Side-chain swaps in a minibinder against an Acholeplasma Smr domain-containing protein

The binder covered a mostly helical patch on an Smr domain-containing protein from Acholeplasma, where proline, leucine and isoleucine side chains lay among charged and polar ones. It was an 89-residue minibinder that met this surface with two helices. All structures and binding outcomes here were in silico predictions from a model of the interface, not measurements.

Target sequence: MIRVIDVHDMDLFESTKLIRSLIEEKSKGILVIIHGYGSTSNQFKKLTEIRNIGRSRVKKGQLVISISGPELNDPLHRIKFTSDELSKLNSYIVNSGVTIMKK

Starting binder sequence: SVPALMRELEALSEEFRREMREADRAIDEASREVDRAEREGTPEERRRARRELREATEAADRMQERFAGLAEGLIRRLREEAAREARQQ

Modelled complex:
């Protein structure tokens, strides 16, 4: 299951709170977090913190992987996804304002 | 063998990361030249700068498509070999 979560217009605290709660849900699947590319100070902080949350939760074993859209083209990242998942994620490859998290 | 195919995938990833860094540098340089040409350039200089940015961007896109295709093929081979080895045990 792929869930698309748009936090582009949310503030930093509410965005990270929502993302942490979604990661902690027991259901498996992929979260596509649309947060924007850091063209402003606030967007840069949001992007940075979301990327940090993803990395931390991978280390804790709560996520299989957490990457940006363009990083999906890395062969070592692609192997973590099924062919069906990759076909559904293809449109996000060009989007640096997206973080893809697989639970 | 599965270990040999994993080494191939890792090598492909290293090559991808190297080429992606090179593509990013080329795009950044071309983008700066477009900015300069828009501020200070002749119409011919602007056209040249925009063309070079477009070409760098298109080259990066083609490179990424090539690697996605290579990765798909290699991952398919890896999964097939892993399944074959599991059946033999």
């Amino acid at each position: 299951m792929i869930r698309v979560i748009d936090v582009h217009d949310m503030d930093l605290f509410e965005s990270t709170k929502l993302i942490r709660s979604l990661i902690e849900e027991k259901s498996k699947g992929i979260l596509v977090i649309i947060h924007g590319y850091g063209s402003t100070s606030n967007q840069f902080k949001k992007l940075t913190e979301i990327r940090n949350i993803g990395r931390s939760r991978v280390k804790k074993g709560q996520l299989v992987i957490s990457i940006s859209g363009p990083e999906l083209n890395d062969p070592l990242h692609r192997i973590k996804f099924t062919s069906d998942e990759l076909s559904k994620l293809n449109s996000y490859i060009v989007n640096s304002g997206v973080t893809i998290m697989k639970k | 063998s599965v270990p040999a195919l994993m080494r191939e995938l890792e090598a492909l990833s290293e090559e991808f990361r190297r080429e992606m860094r090179e593509a990013d540098r080329a795009i950044d340089e071309a983008s700066r030249e477009v900015d300069r040409a828009e501020r200070e350039g002749t119409p011919e200089e602007r056209r040249r700068a925009r063309r070079e940015l477009r070409e760098a961007t298109e080259a990066a896109d083609r490179m990424q498509e090539r690697f996605a295709g290579l990765a798909e093929g290699l991952i398919r081979r890896l999964r097939e070999e892993a399944a074959r080895e599991a059946r033999q045990q």

In the starting design, the binder's first helix laid L9, E10, L12, S13, F16 and R17 along the target stretch from N73 to I79. The second helix added Q64, A71, I75 and R79, the last of which hydrogen-bonded to the backbone of target I79 and F81. Each mutant was made from the best design so far and compared with it.

The swap I75T, in the second helix, was predicted to be strongly unfavorable for binding. The isoleucine had rested against target R78 and I79, whereas the smaller, more polar threonine reached only I79. Binder F16 also lost its contact with target P75, and binder Q64 its hydrogen bond to target N73. This position probably needed more nonpolar bulk, and I75 was kept.

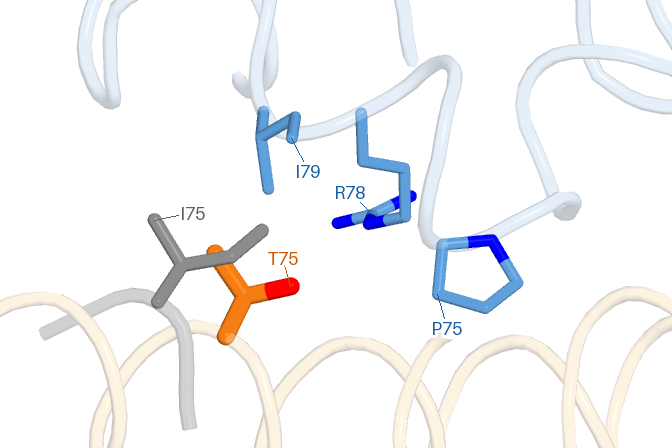
Binder swap I75T near target P75, R78 and I79, with the old side chain in gray, the new one in orange and target residues in blue. These views use one predicted model apiece and draw its polar contacts as dashes; only those that persist from model to model count as bonds in the text.

Our model suggested that E72D enhanced recognition of the target. The glutamate, in the second helix, had made no lasting contact, but the aspartate formed a salt bridge with target R78. Since both carry the same charge, the gain plausibly came from geometry, with the shorter side chain holding its carboxylate where the arginine could pair with it. This mutant became the best design so far.

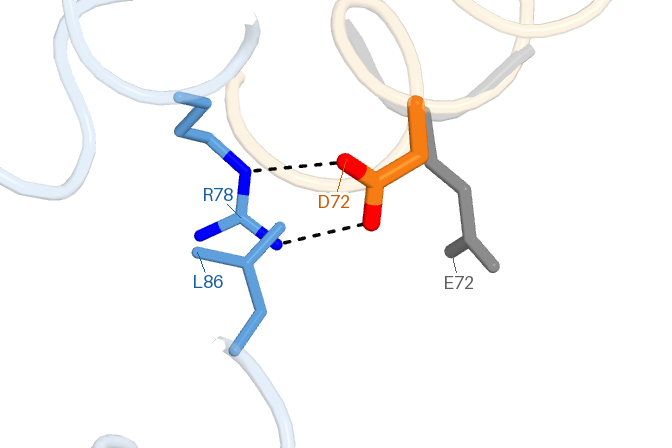
Binder swap E72D with target R78 and L86.

D72Q appeared detrimental to predicted binding. The neutral glutamine gave up the salt bridge to target R78 and found no other steady partner, and a new contact between binder L78 and target I79 did not make up the difference. The result supported a role for the charge pair, and D72 was retained.

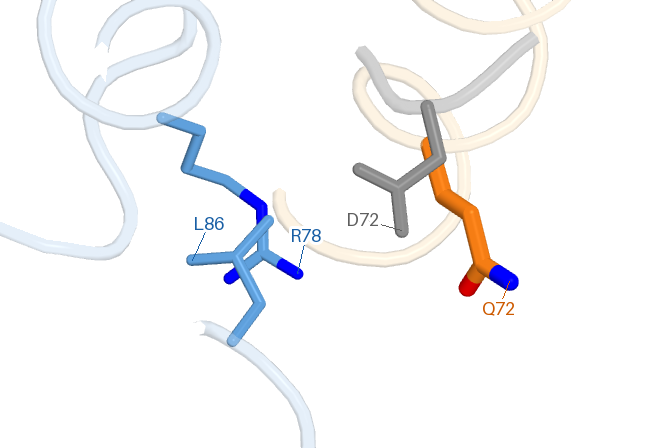
Binder swap D72Q with target R78 and L86.

With A68L, the design ranked below the best design so far in predicted binding. The alanine, in the second helix, had only grazed target N73 and R78, while the leucine pressed against R78. Added contact thus brought no benefit, perhaps because it crowded the arginine that binder D72 and I75 already engaged. The swap was dropped.

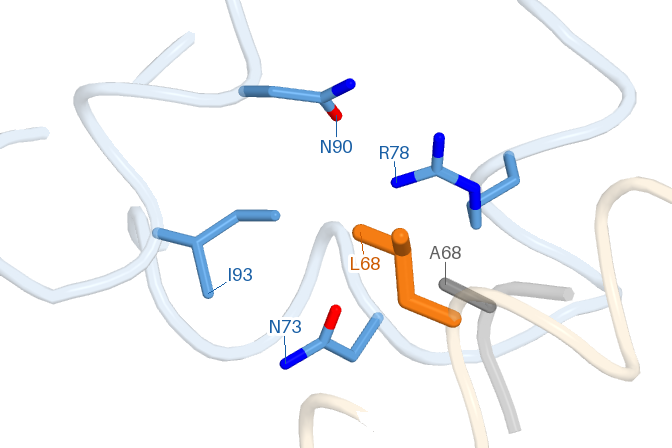
Binder swap A68L among target N73, R78, N90 and I93.

For binding to the target, S13V was computed to be highly unfavorable. The serine, in the first helix, had hydrogen-bonded to target D74 while lying against target P75 and L76. The mutant could not be placed on the target with confidence, so its contacts were unknown. Valine lacks a hydroxyl and branches close to the backbone, either of which could have spoiled a close polar fit. S13 stayed.

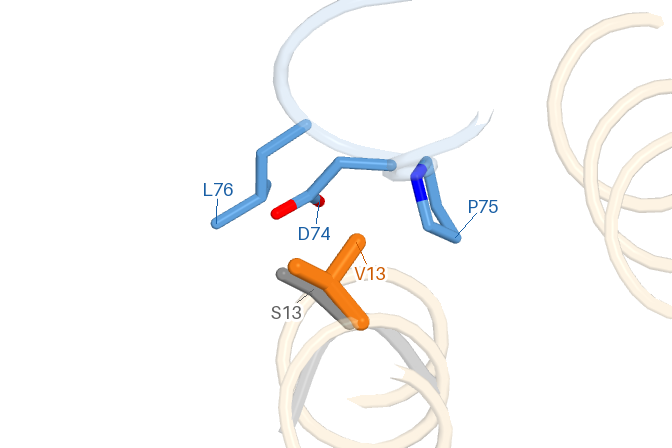
Binder swap S13V, laid onto the earlier design's pose, with target D74, P75 and L76.

Our model suggested that A68W greatly hindered recognition of the target. Where alanine had made only glancing contact, tryptophan spread over target L72, N73, R78 and I93, and a hydrogen bond involving the backbone linked it to R78. Meanwhile binder F16 came away from target P75, and binder Q64 lost its hydrogen bond to target N73. The large ring may have wedged the surfaces out of their earlier fit, and it was not carried forward.

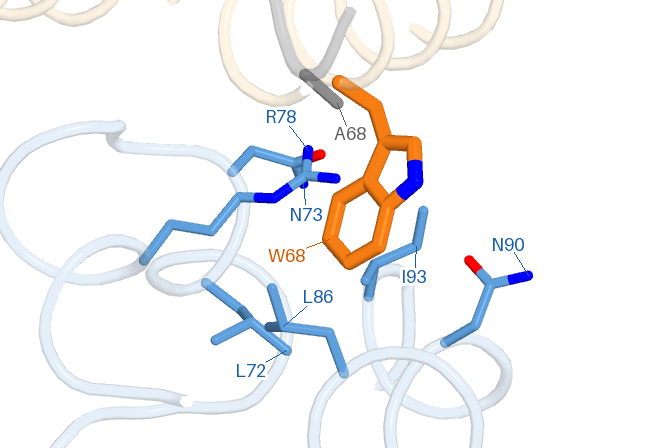
Binder swap A68W among target L72, N73, R78, L86, N90 and I93.

L9Y appeared severely detrimental to modelled binding. The leucine, in the first helix, had covered the nonpolar cluster of target P75, L76 and I79, and with tyrosine the model found no reliable bound arrangement. A rigid aromatic ring with a polar tip was probably a poor match for this cluster. The best design so far was unchanged.

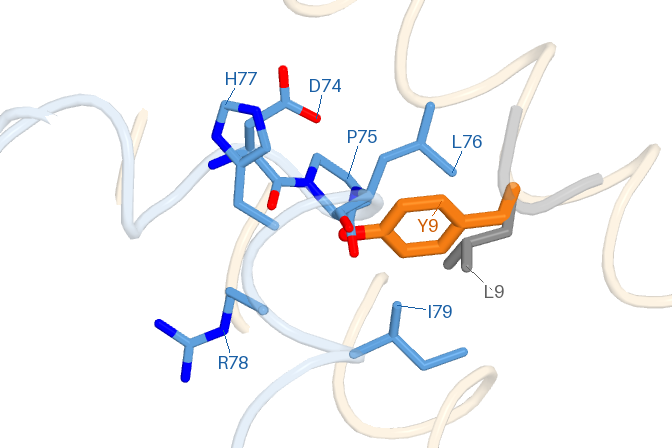
Binder swap L9Y, superimposed on the earlier design's pose, with target residues D74 through I79.

With L9M, the design ranked far above the best design so far in predicted binding. Methionine touched the same target residues as leucine had, P75, L76 and I79, but its flexible, unbranched chain may have fitted them more comfortably. Elsewhere, binder D61 and Q64 gained contact with V94 in a target loop, while binder F16 left target P75 and the hydrogen bond from binder Q64 to target N73 disappeared. The same losses had accompanied I75T and A68W, so they were unlikely to explain those outcomes alone. E72D+L9M became the best design so far.

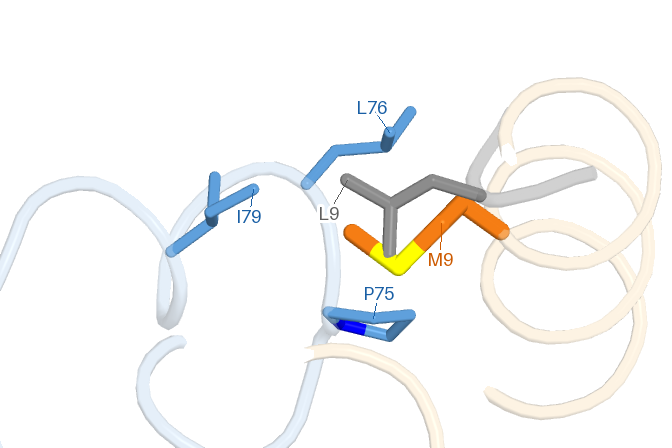
Binder swap L9M with target P75, L76 and I79.

E65Y was predicted to have essentially no effect on binding to the target. The glutamate, in the second helix, had just brushed target I93, and the tyrosine lay against both I93 and V94 of the target. Covering more of these nonpolar side chains might have been expected to help, and the contacts did not explain why it did not. E65 was kept.

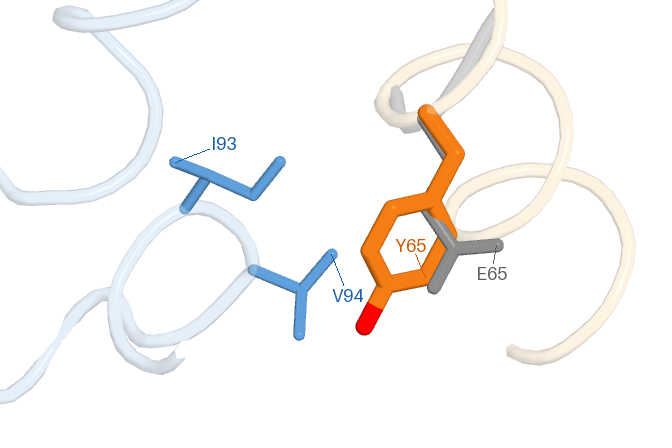
Binder swap E65Y with target I93 and V94.

Our model suggested that R76E did not appreciably affect recognition of the target. Neither arginine nor glutamate at this second-helix position made a persistent contact with the target, which probably explained why even a reversal of charge was tolerated. The swap was not adopted.

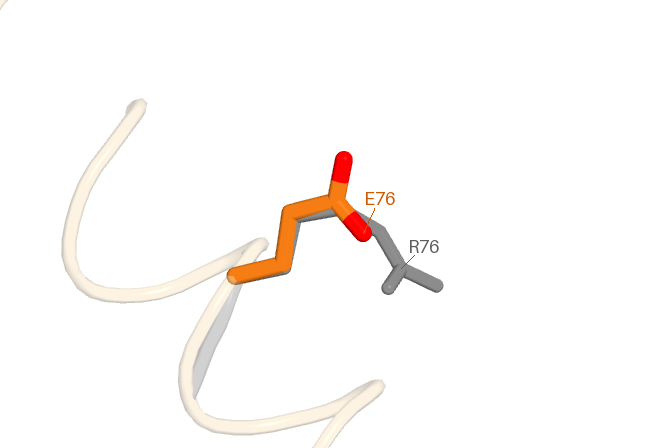
Binder swap R76E, with no target residue close enough to be drawn.

S13T appeared highly detrimental to computed binding. Threonine still lay against target P75 and L76 but, despite its hydroxyl, made no hydrogen bond to target D74. Binder M9 lost target L76, and binder D61 and Q64 lost target V94, while the earlier contacts of binder F16 with target P75 and binder Q64 with target N73 returned. As with valine, a branch near the backbone seemed too much for this site, and serine was retained.

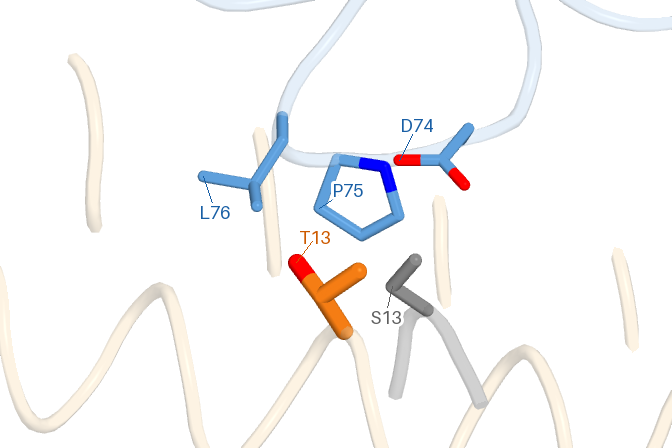
Binder swap S13T with target D74, P75 and L76.

With E10L, the design ranked alongside the best design so far in expected binding. Glutamate and leucine at this first-helix position both leaned on target L76. The aliphatic stem of glutamate may already have supplied what that contact needed, leaving little for a fully nonpolar side chain to add. E10 remained.

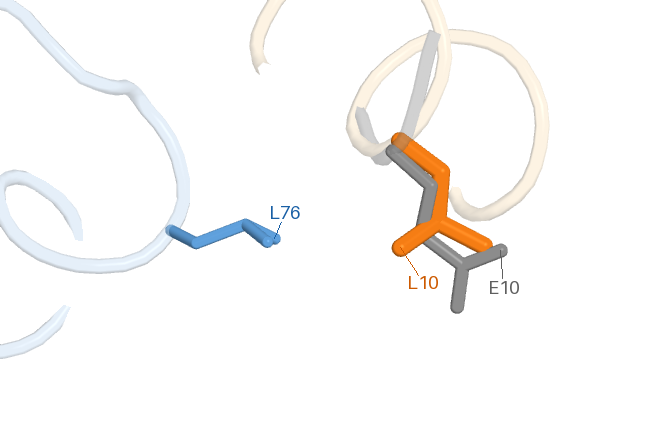
Binder swap E10L beside target L76.

Against this target, A68F was predicted to be strongly unfavorable. The alanine had sat just within reach of target N73, R78 and I93, whereas phenylalanine bore on target R78, N90 and I93. As with leucine and tryptophan, more contact came with a poorer ranking, which suggested that the space could not easily hold a large side chain. The binder kept A68.

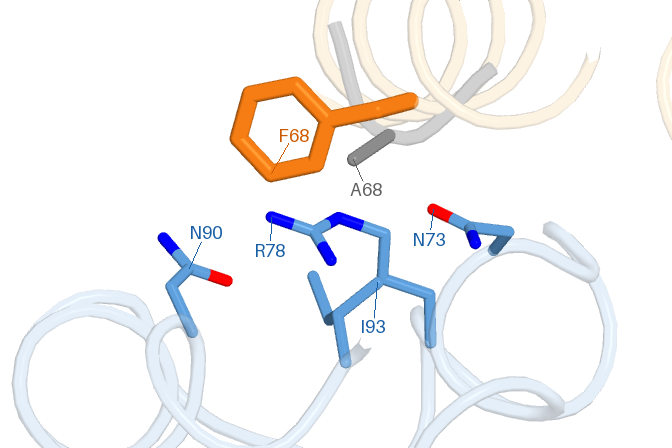
Binder swap A68F among target N73, R78, N90 and I93.

Our model suggested that L12M left recognition of the target about the same. In the first helix, methionine rested on target P75 just as leucine had. The exchange that had mattered so much at binder position 9 was neutral here, perhaps because either nonpolar chain was enough to cover this side of the proline. L12 was left in place.

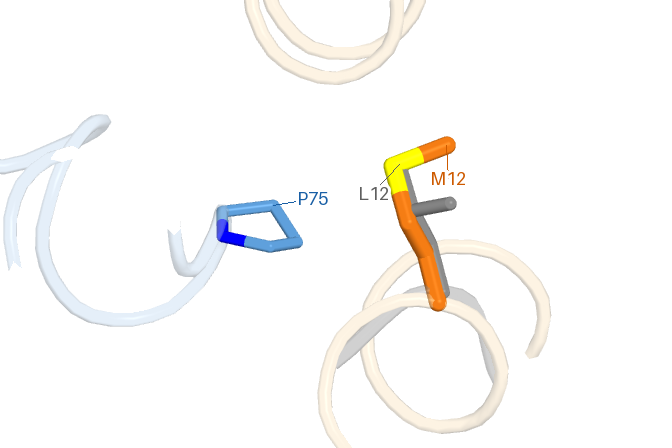
Binder swap L12M beside target P75.

S13V, now made in the E72D+L9M design, again appeared very detrimental to predicted binding. The swap removed the hydroxyl that had bonded to target D74 next to P75 and L76, and the model once more gave no trustworthy placement of the binder. Methionine at binder position 9 evidently did not relax the preference for serine, and the mutant was set aside.

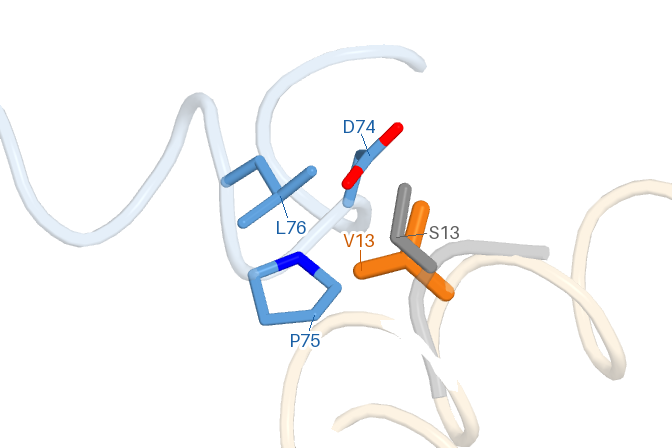
Binder swap S13V, overlaid on the earlier design's pose, with target D74, P75 and L76.

With F16M, the design ranked far below the best design so far in modelled binding. Methionine kept the contacts that this first-helix phenylalanine had made with target N73 and D74, but binder D61 and Q64 parted from target V94. The local contacts alone did not explain so large a drop. The broad, rigid ring may have steadied the way both helices sat on the target, and F16 was kept.

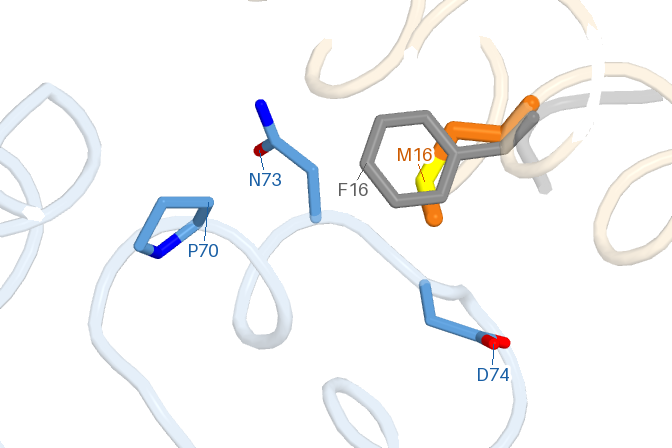
Binder swap F16M with target P70, N73 and D74.

S13K was computed to be very unfavorable for binding to the target. Lysine could in principle have replaced the serine's hydrogen bond to target D74 with a salt bridge, but no dependable complex emerged. Its long chain probably found no room beside target P75 and L76, consistent with the poor showing of the smaller valine and threonine. S13 was again retained.

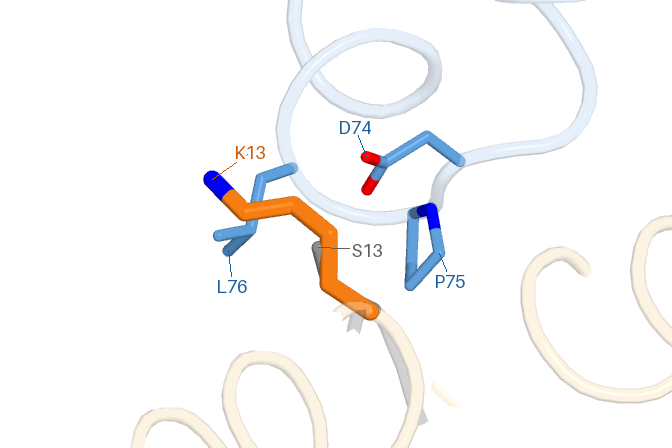
Binder swap S13K, laid onto the earlier design's pose, with target D74, P75 and L76.

Our model suggested that A68H severely hindered recognition of the target. Unlike the lightly touching alanine, histidine lay against target R78 and hydrogen-bonded to it. Binder Q64 regained its hydrogen bond to target N73, but both it and binder D61 lost target V94. Aliphatic, aromatic and polar replacements had all ranked below alanine, pointing to size as the likely problem, and the swap was dropped.

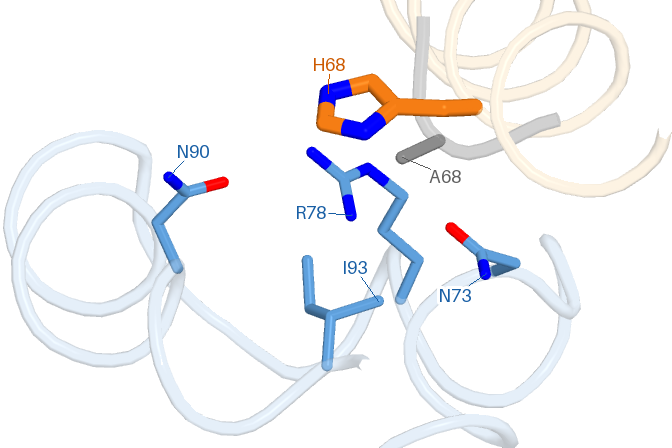
Binder swap A68H among target N73, R78, N90 and I93.

Q64R appeared detrimental to predicted binding. The glutamine, in the second helix, had rested on target V94, whereas the longer, positively charged arginine lay against target P70 instead. The proline contact may have been a poor substitute for the one with the loop, and Q64 stayed.

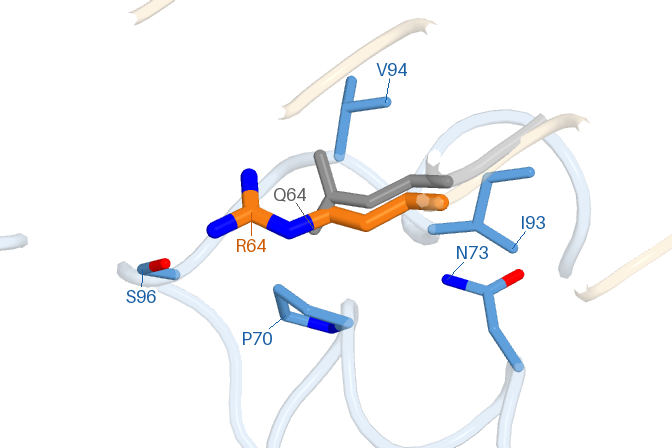
Binder swap Q64R among target P70, N73, I93, V94 and S96.

The best design overall was E72D+L9M, which ranked far above the starting design in predicted binding and had a confidently modelled interface.

Final binder sequence: SVPALMREMEALSEEFRREMREADRAIDEASREVDRAEREGTPEERRRARRELREATEAADRMQERFAGLADGLIRRLREEAAREARQQ

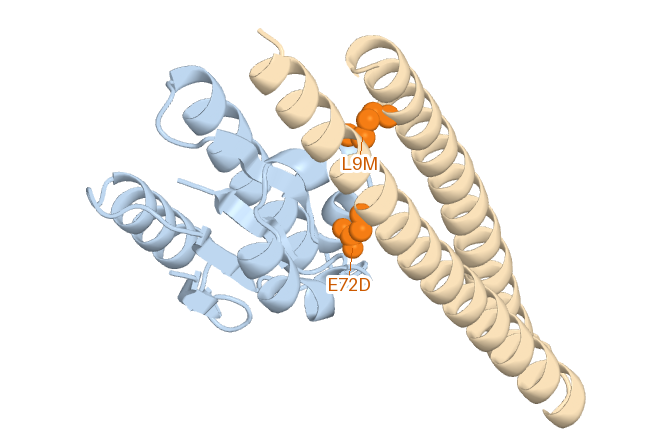
The whole final complex, with the target in pale blue, the binder in pale orange and the side chains changed by E72D+L9M as orange spheres.

Taken together, the predictions favored a binder that covered target P75, L76 and I79 with nonpolar side chains and supplied polar partners for target D74 and R78. On the binder's first helix, this meant a flexible methionine at position 9, a small serine at 13 to hydrogen-bond with target D74, and phenylalanine at 16 against target N73 and D74. On the second, it meant aspartate at 72 to pair with target R78, isoleucine at 75 against target R78 and I79, glutamine at 64 beside target V94, and a compact alanine at 68. The modelled interface also included a salt bridge from binder R17 to target D74, binder D61 against target V94, binder A71 against target P75, and hydrogen bonding from binder R79 to the target backbone, although none of those binder positions was varied.

The swaps tried at binder positions 10, 12, 65 and 76 made little predicted difference. The predictions disfavored every larger side chain tried at binder positions 13 and 68, even where it added contacts, along with tyrosine at 9, methionine at 16, arginine at 64, the longer glutamate or glutamine at 72, and the smaller, more polar threonine at 75.